User: This site on a transposase from Pseudomonadota mixes charged, polar and oily side chains across helices and loops. How can a nanobody cover it while compensating for the water that polar groups give up?

The target is: RVHPSDALRSIPGIGATLAPLLIGVLGYAKRFRNKDHIRGFCGMFPTRSSSGGIEKPGQRLTKSGSDRVKRALYIAADVARKIDPDLAAVYWRLMVNKGHHHKQAICAVATRLINRIYRVLKTGEPYVLRDQEGNSISVQEGKRIVAAQFKVPLEVRQSRRNQPMPEPA

The starting nanobody is: QLQLVESGGGLVQPGGSLRLSCEASGFTSSEYVNYWYRQAPGKQRELVAFINSLGQIVYADSVKGRFTISRDNAKNTVYLQMNSLRPEDTAIYYCAKSIIIGRRIRTYWGKGTPVTVSS

Predicted structure:
């Protein structure tokens, strides 16, 4: 059985910093019935009082710690979409075909990344990166496929940040 | 067979106008994006404009306000109206179309139509 931190690092976008953080937050994931519980847990944080600047023992996450996890997952999703063809396709469709802003598309990718995290934590098995036909591929092959087939033009990303949505024809 | 055929390129004086057409045949996907790209000598191919299946449009900053992309779905044709042309708009203009096939996105390219803007 692979150590949970090592198994999580098999997921593209989840590195040495994020994997231990996720274990600390989600370390009892086999108690969850399904991946919706993990999504809810990542959005829920322990309620505790903090005052006087003195940290109280027994708290797992503060509001600032919760925001750090959310930010880290957002960054991980942005990395993962450049490697995993299935995630890249989600991002492309939302950005180019549906006209979403980058943040919206990344949040959708992050939801899919959470599903990968759930499966790895539940099964203990490393994640297997696959191409569009289902074949196992390397990270380098994934990057090549994404760059060749799922490129989002820079102008699309820039226009979504700084301009209103185009009007319907 | 999937095809994109461009027309409408040519020689024009600065300040003039041209209208490029791109007729598509054989495409059946309901999820797609139509593009115009251009490539000047010695430069990388760059996006000019696109219009997606929902009618949303994006322009490169260098052509915004001067170029207009439009689509006639009945004729399966995409247009690029180019007004106030400048010498720096000189390039080969390519139409392209991306479609979703299963989980893949495939992009098809026309052969290109040259546009020369010179005094």
């Amino acid at each position: 059985r692979v150590h949970p931190s090592d198994a999580l690092r098999s997921i593209p976008g989840i590195g040495a910093t994020l994997a231990p953080l996720l274990i600390g937050v989600l370390g009892y994931a086999k108690r969850f019935r399904n991946k919706d519980h993990i999504r809810g847990f990542c959005g829920m944080f322990p309620t505790r009082s903090s005052s006087g600047g003195i940290e109280k023992p027994g708290q797992r996450l503060t509001k600032s710690g919760s925001d750090r996890v959310k930010r880290a997952l957002y960054i991980a999703a942005d990395v993962a979409r450049k490697i995993d063809p299935d995630l890249a396709a989600v991002y492309w469709r939302l950005m180019v075909n549906k006209g979403h802003h980058h943040k919206q598309a990344i949040c959708a990718v992050a939801t899919r990344l959470i599903n990968r995290i759930y499966r790895v934590l539940k099964t203990g098995e490393p994640y297997v990166l696959r191409d569009q036909e289902g074949n196992s591929i390397s990270v380098q092959e994934g990057k090549r496929i994404v760059a060749a087939q799922f490129k989002v033009p820079l102008e699309v990303r820039q226009s979504r940040r700084n301009q209103p949505m185009p009007e319907p024809a | 067979q999937l095809q994109l055929v461009e027309s409408g390129g040519g020689l024009v004086q600065p300040g003039g106008s041209l209208r490029l057409s791109c007729e598509a045949s054989g495409f059946t996907s309901s999820e797609y994006v139509n593009y115009w790209y251009r490539q000047a000598p010695g430069k990388q191919r760059e996006l000019v404009a696109f219009i997606n299946s929902l009618g949303q449009i994006v322009y490169a900053d260098s052509v915004k306000g001067r170029f207009t992309i439009s689509r006639d779905n009945a004729k399966n044709t995409v247009y690029l109206q180019m007004n106030s042309l400048r010498p720096e708009d000189t390039a080969i203009y390519y139409c392209a179309k991306s479609i979703i096939i299963g989980r893949r996105i495939r992009t098809y390219w026309g052969k290109g139509t040259p546009v020369t803007v010179s005094s």

Expert: It needs matching shape and chemistry, and the starting design has no reliably predicted placement. All structures and outcomes here are computed and judged at the interface, not measured. Numbering is sequential along each chain, not an antibody scheme.

User: Take the binder's E to Y at position 31, F to I at 50, N to E at 52 and R to S at 103. What happens?

Expert: The mutant is less likely to bind, by the model. The substitutions span all three binding loops, CDR1 to CDR3, but neither version docks convincingly, so contacts cannot explain it.

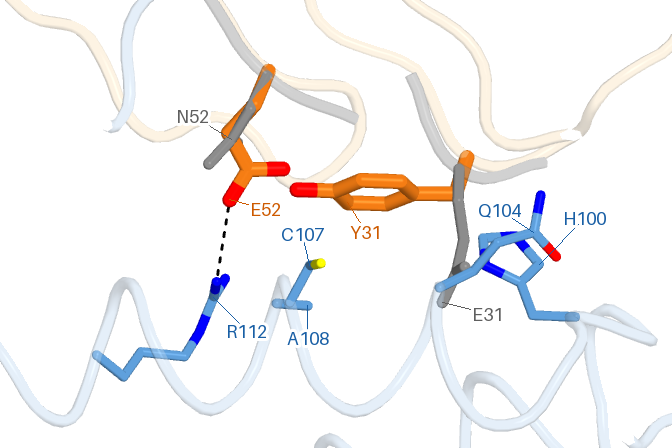
E to Y at 31 and N to E at 52 (old side chains gray, new orange) near target H100, Q104 and R112 (blue), with the old binder overlaid on the new pose. Each close-up shows one of several predicted models, with close polar atoms joined by dashes; the text follows the consensus of the predictions, so the two can differ.

User: What about S to D at position 30 with G to S at 55?

Expert: The pair is predicted to be neutral. Adding a charge to CDR1 and a hydroxyl to CDR2 leaves the placement uncertain.

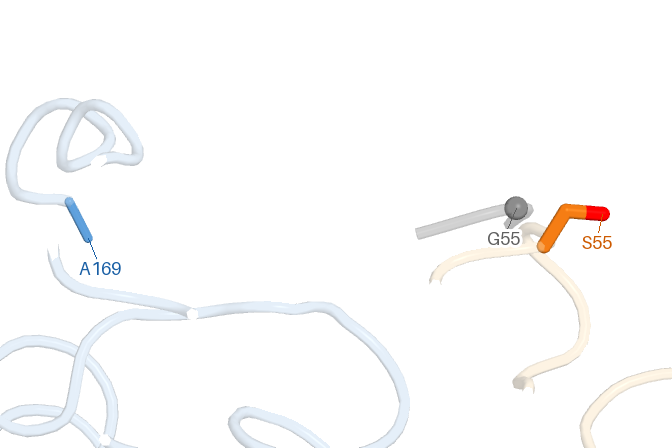
G to S at 55, near target A169.

User: And V to W at position 33?

Expert: This is predicted to be damaging. The bulky ring may fit poorly in CDR1, though there is no dependable geometry to confirm that.

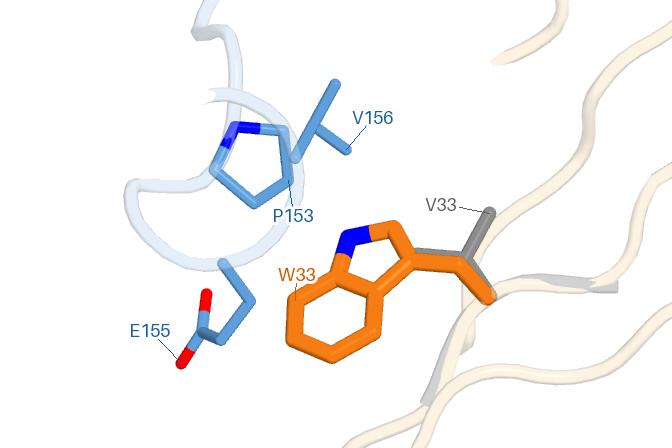
V to W at 33 near target P153, E155 and V156, with the old binder overlaid on the new pose.

User: E to Q at position 31?

Expert: It is predicted to be tolerated. Removing the charge while keeping the shape leaves the docking unresolved.

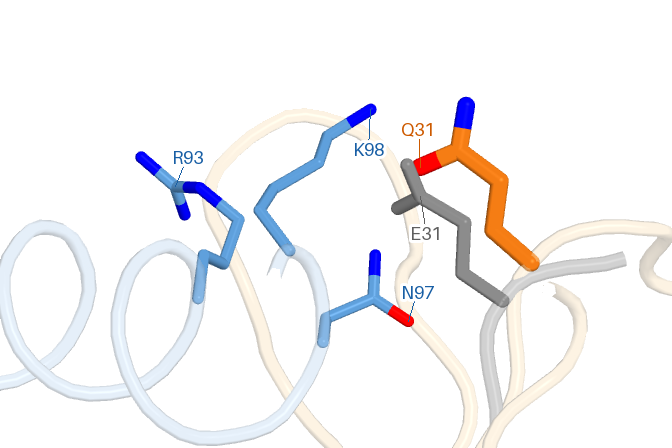
E to Q at 31, near target R93, N97 and K98.

User: N to Y at position 52, L to H at 54, Q to W at 56 and R to E at 104?

Expert: Predicted affinity falls. CDR2 gains rings and CDR3 has a charge reversed, but no trustworthy contacts reveal which matters.

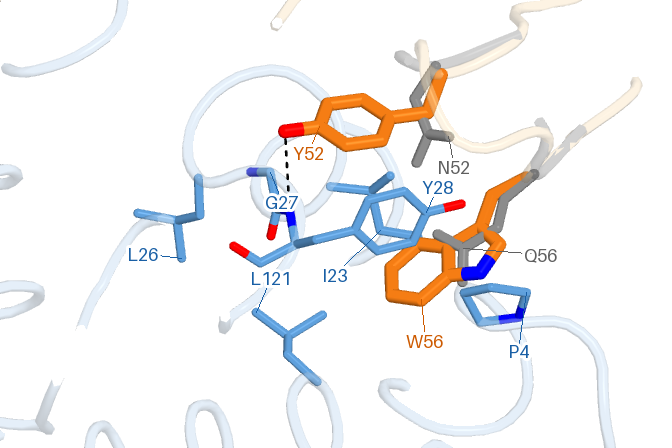
N to Y at 52 and Q to W at 56 near target I23, L26 and Y28, with the old binder overlaid on the new pose.

User: L to M at position 54 with I to D at 57?

Expert: Predicted affinity is about unchanged. A placement does emerge, with CDR2's M54 against target K98 and binder D57 lacking a lasting partner. The starting sequence remains the working design.

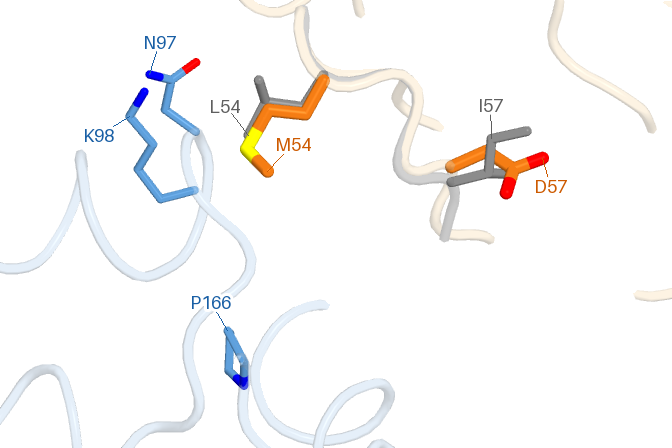
L to M at 54 and I to D at 57, near target N97, K98 and P166.

User: S to A at position 98?

Expert: The modelled interface improves, and this becomes the working design. Where the serine version has no settled position, CDR3's A98 rests on target W92. Dropping the hydroxyl plausibly avoids burying a polar group against that ring.

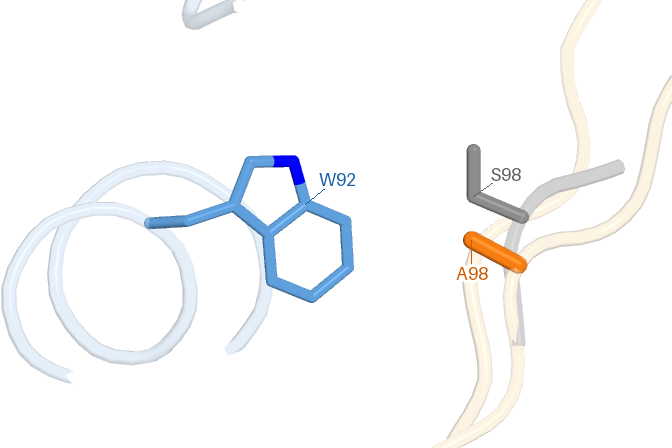
S to A at 98, beside target W92.

User: L to I at position 54 with R to Y at 104?

Expert: The pair is predicted to be advantageous, and both are kept. Binder L54 only grazes target N97 and K98, whereas I54 lies against K98, perhaps using lysine's hydrocarbon stem. Position 104 exchanges a salt bridge to target E133 for light contact with Q132 and E133. Binder E31 and S53 also gain hydrogen bonds to target N97. Neither substitution can be credited alone.

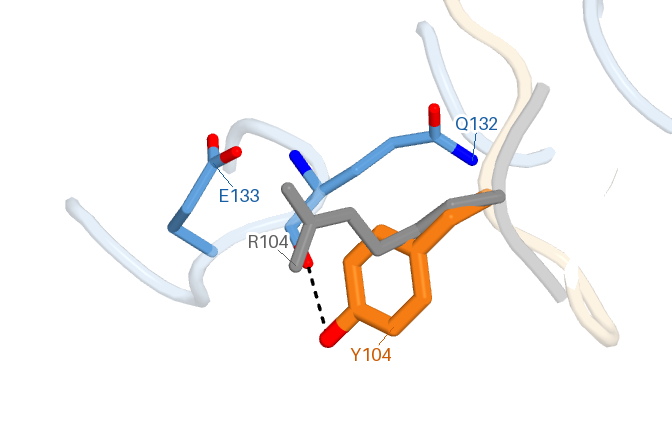
R to Y at 104, beside target Q132 and E133.

User: S to A at position 53 with R to H at 106?

Expert: Predicted affinity falls sharply, and the placement becomes unreliable. In the working design, S53 hydrogen-bonds to target N97, while R106 merely brushes target Q149. Losing the serine hydroxyl is the likelier cause, though it is not isolated.

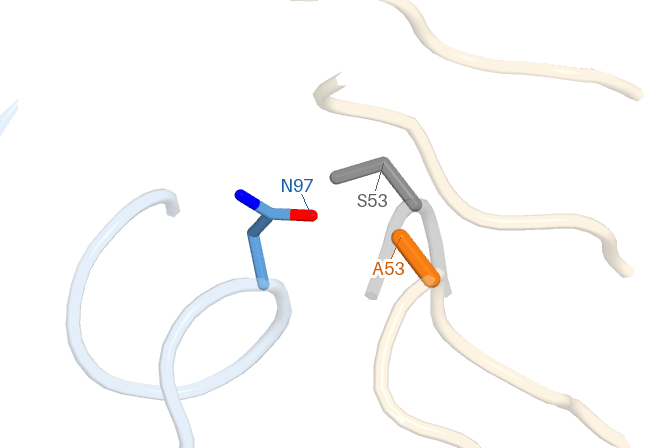
S to A at 53, beside target N97.

User: Y to P at position 32, Y to H at 35, Y to S at 104 and I to V at 105?

Expert: The modelled interface deteriorates greatly. Binder P32 loses a faint contact with target N97, and H35 one with W92, although S104 settles against target Q132. Binder V105 retains target W92 and F150 but loses A89 and a backbone hydrogen bond to Q149. Binder E31 also loses its links to target R93, N97 and K98, possibly because the neighbouring proline reshapes CDR1.

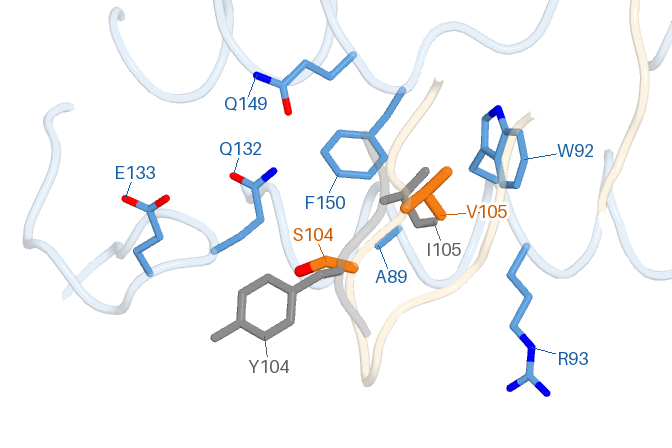
I to V at 105 and Y to S at 104, near target A89, W92, Q132 and F150.

User: E to W at position 31 with I to S at 100?

Expert: This is predicted to be strongly deleterious. Binder W31 leans on target N97 but cannot replace glutamate's salt bridges to R93 and K98. Binder S100 hydrogen-bonds to target R93, giving up isoleucine's packing against W92 and N97. Lost charge pairing and lost nonpolar cover may both contribute.

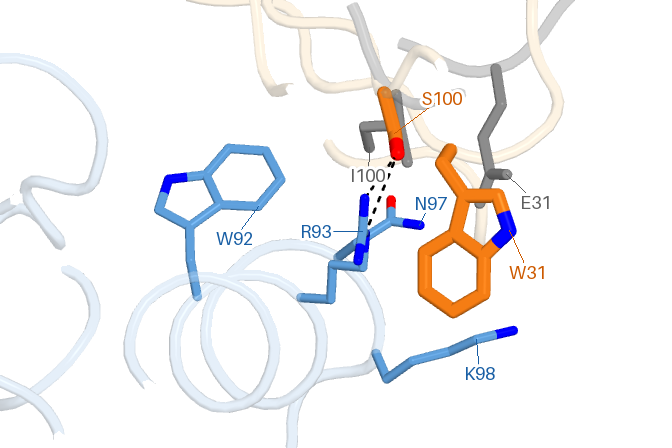
E to W at 31 and I to S at 100, near target W92, R93, N97 and K98.

User: G to A at position 102 with R to L at 103?

Expert: The mutant is far less likely to bind, by the model, and has no clear placement. Beforehand, binder G102's backbone hydrogen-bonds to target R93, while R103 forms a salt bridge with target D86 and a backbone hydrogen bond to Q132. Leucine cannot supply that charge, and alanine may restrict CDR3's shape.

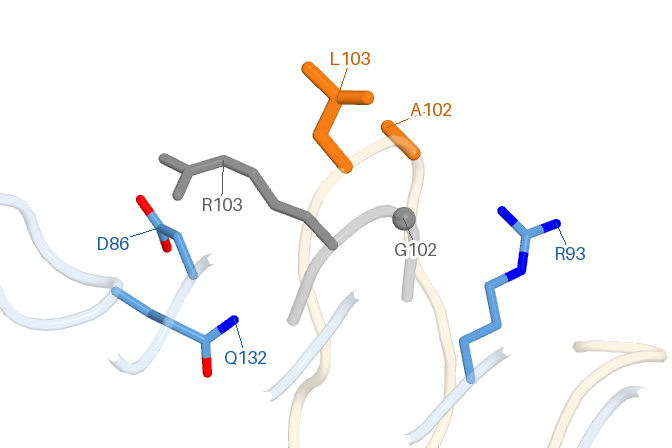
G to A at 102 and R to L at 103, near target D86, R93 and Q132.

User: N to S at position 52 with R to N at 103?

Expert: Predicted affinity drops steeply, and the docking becomes uncertain. Binder N52 originally hydrogen-bonds to the backbone of target V96 and N97, which serine may be too short to reach. Asparagine at 103 is polar but lacks arginine's length and charge for target D86.

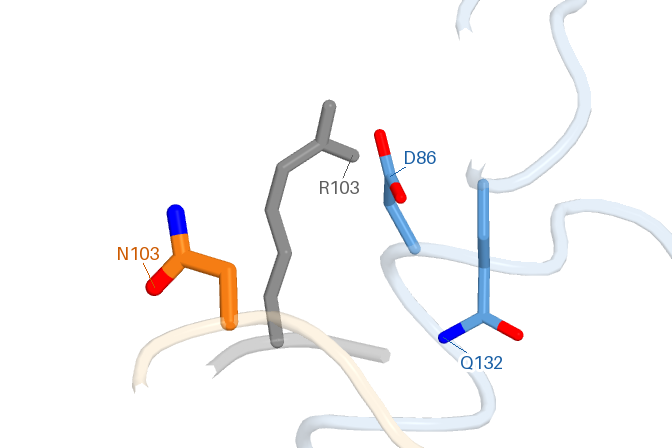
R to N at 103, near target D86 and Q132.

User: S to P at position 29?

Expert: It is predicted to be damaging. Neither residue consistently touches the target, but binder E31 loses its hydrogen bond to target N97. Proline may act indirectly by constraining CDR1.

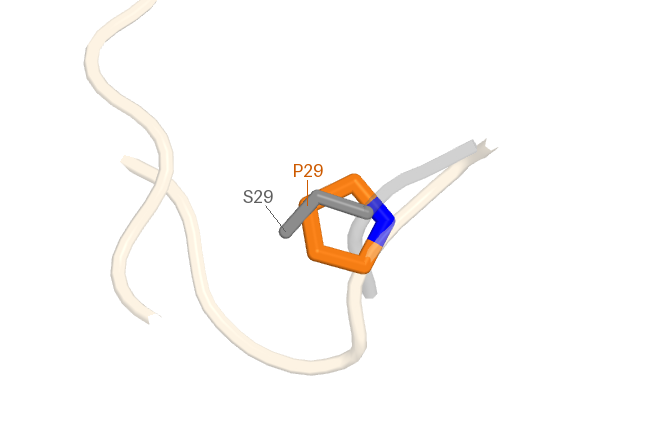
S to P at 29, with no target residue close enough to draw.

User: I to V at position 100 with G to T at 102?

Expert: The modelled interface deteriorates markedly. Binder V100 only skims target W92, where isoleucine sits snugly, and T102 loses glycine's backbone bond to target R93. Binder E31, V33 and N52 also lose contacts with target N97, suggesting a disturbance beyond CDR3.

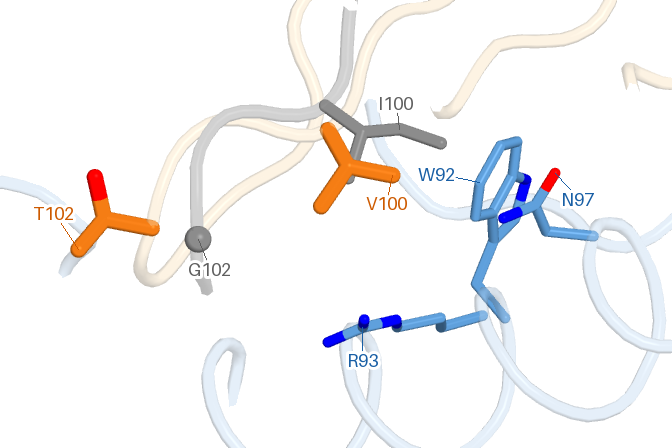
I to V at 100 and G to T at 102, near target W92, R93 and N97.

User: T to I at position 28, F to L at 50, I to L at 99 and I to L at 105?

Expert: Predicted affinity rises greatly, and all four enter the working design. Binder I28 has no stable contact, L50 withdraws from target V96 and mostly from V156, and L99 newly brushes target W92 and N97. Binder L105 keeps target W92 and F150 but releases A89 and Q149.

Elsewhere, binder S53 gains hydrogen bonds to target K98 and the N97 backbone. Binder E31 now bonds to N97 through its own backbone and loses its salt bridge to target R93. The loops may be settling into a better fit, but these mixed changes do not clearly explain so large a gain or single out one substitution.

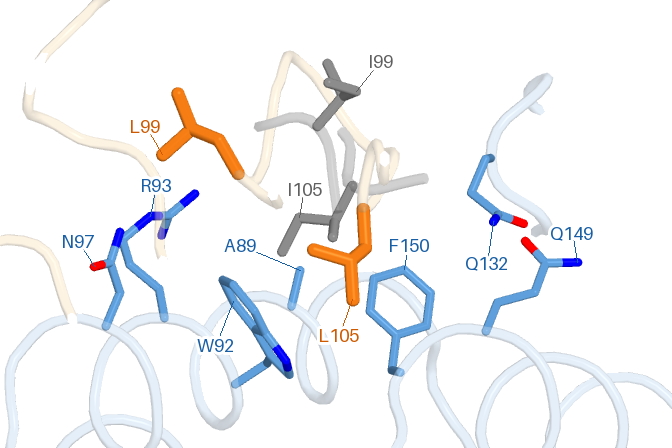
I to L at 99 and 105, near target A89, W92, N97 and F150.

User: Y to F at position 35?

Expert: It is predicted to be neutral and is not kept. Binder Y35 lightly touches target W92 and V96, while F35 rests against V96. The hydroxyl appears dispensable.

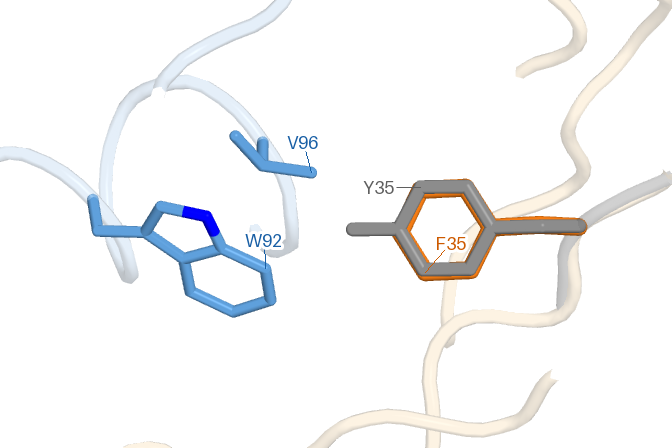
Y to F at 35, beside target W92 and V96.

User: Y to N at position 59 with Y to F at 104?

Expert: The pair is predicted to be tolerated, without a gain, so the working design stays. Binder position 59 loses only a glancing contact with target E155. Either ring at 104 lies against target Q132, suggesting the hydroxyl adds little.

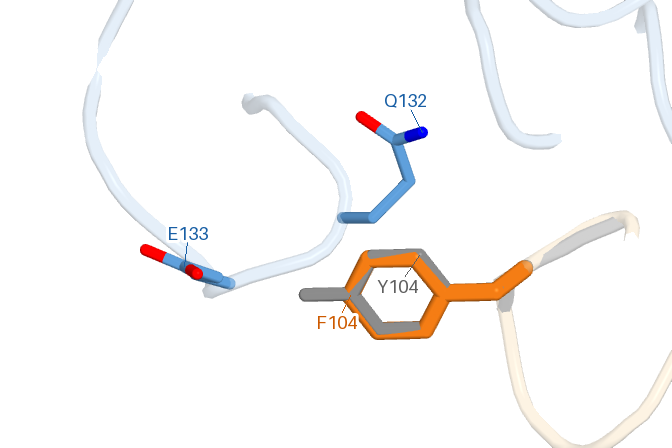
Y to F at 104, beside target Q132 and E133.

User: Which design comes out best overall?

Expert: It carries T to I at position 28, F to L at 50, L to I at 54, S to A at 98, I to L at 99, R to Y at 104 and I to L at 105. By the model, it is far more likely to bind than the start, with a confidently predicted interface.

Its sequence is: QLQLVESGGGLVQPGGSLRLSCEASGFISSEYVNYWYRQAPGKQRELVALINSIGQIVYADSVKGRFTISRDNAKNTVYLQMNSLRPEDTAIYYCAKALIIGRYLRTYWGKGTPVTVSS

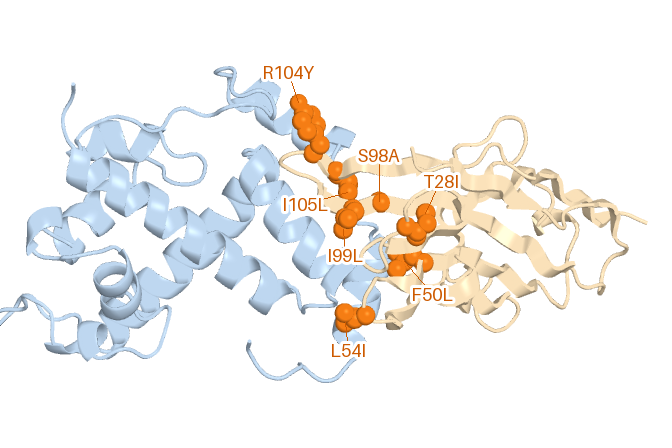
The final complex, with the target pale blue, the binder pale orange and side chains that differ from the start as orange spheres.

User: What does this target want from a binder?

Expert: The predictions favor nonpolar cover around target W92 and F150, supplied by binder V33, A98, I100 and L105. Small, nonpolar alanine at 98 is the only improvement isolated on its own.

Around that patch, they favor specific polar partners: binder N52 and S53 hydrogen-bonding around target N97, an acid at 31 for target K98, and arginine at 103 for target D86. Binder I54 adds packing against target K98, and V58 against target E155, V156 and S159. Positions 35 and 104 accept tyrosine or phenylalanine.

They argue against proline at binder positions 29 and 32, tryptophan at 31 or 33, shorter side chains at 52, 53 or 100, and replacing G102 or R103. Most of those warnings come from combined substitutions, so each position's share remains uncertain.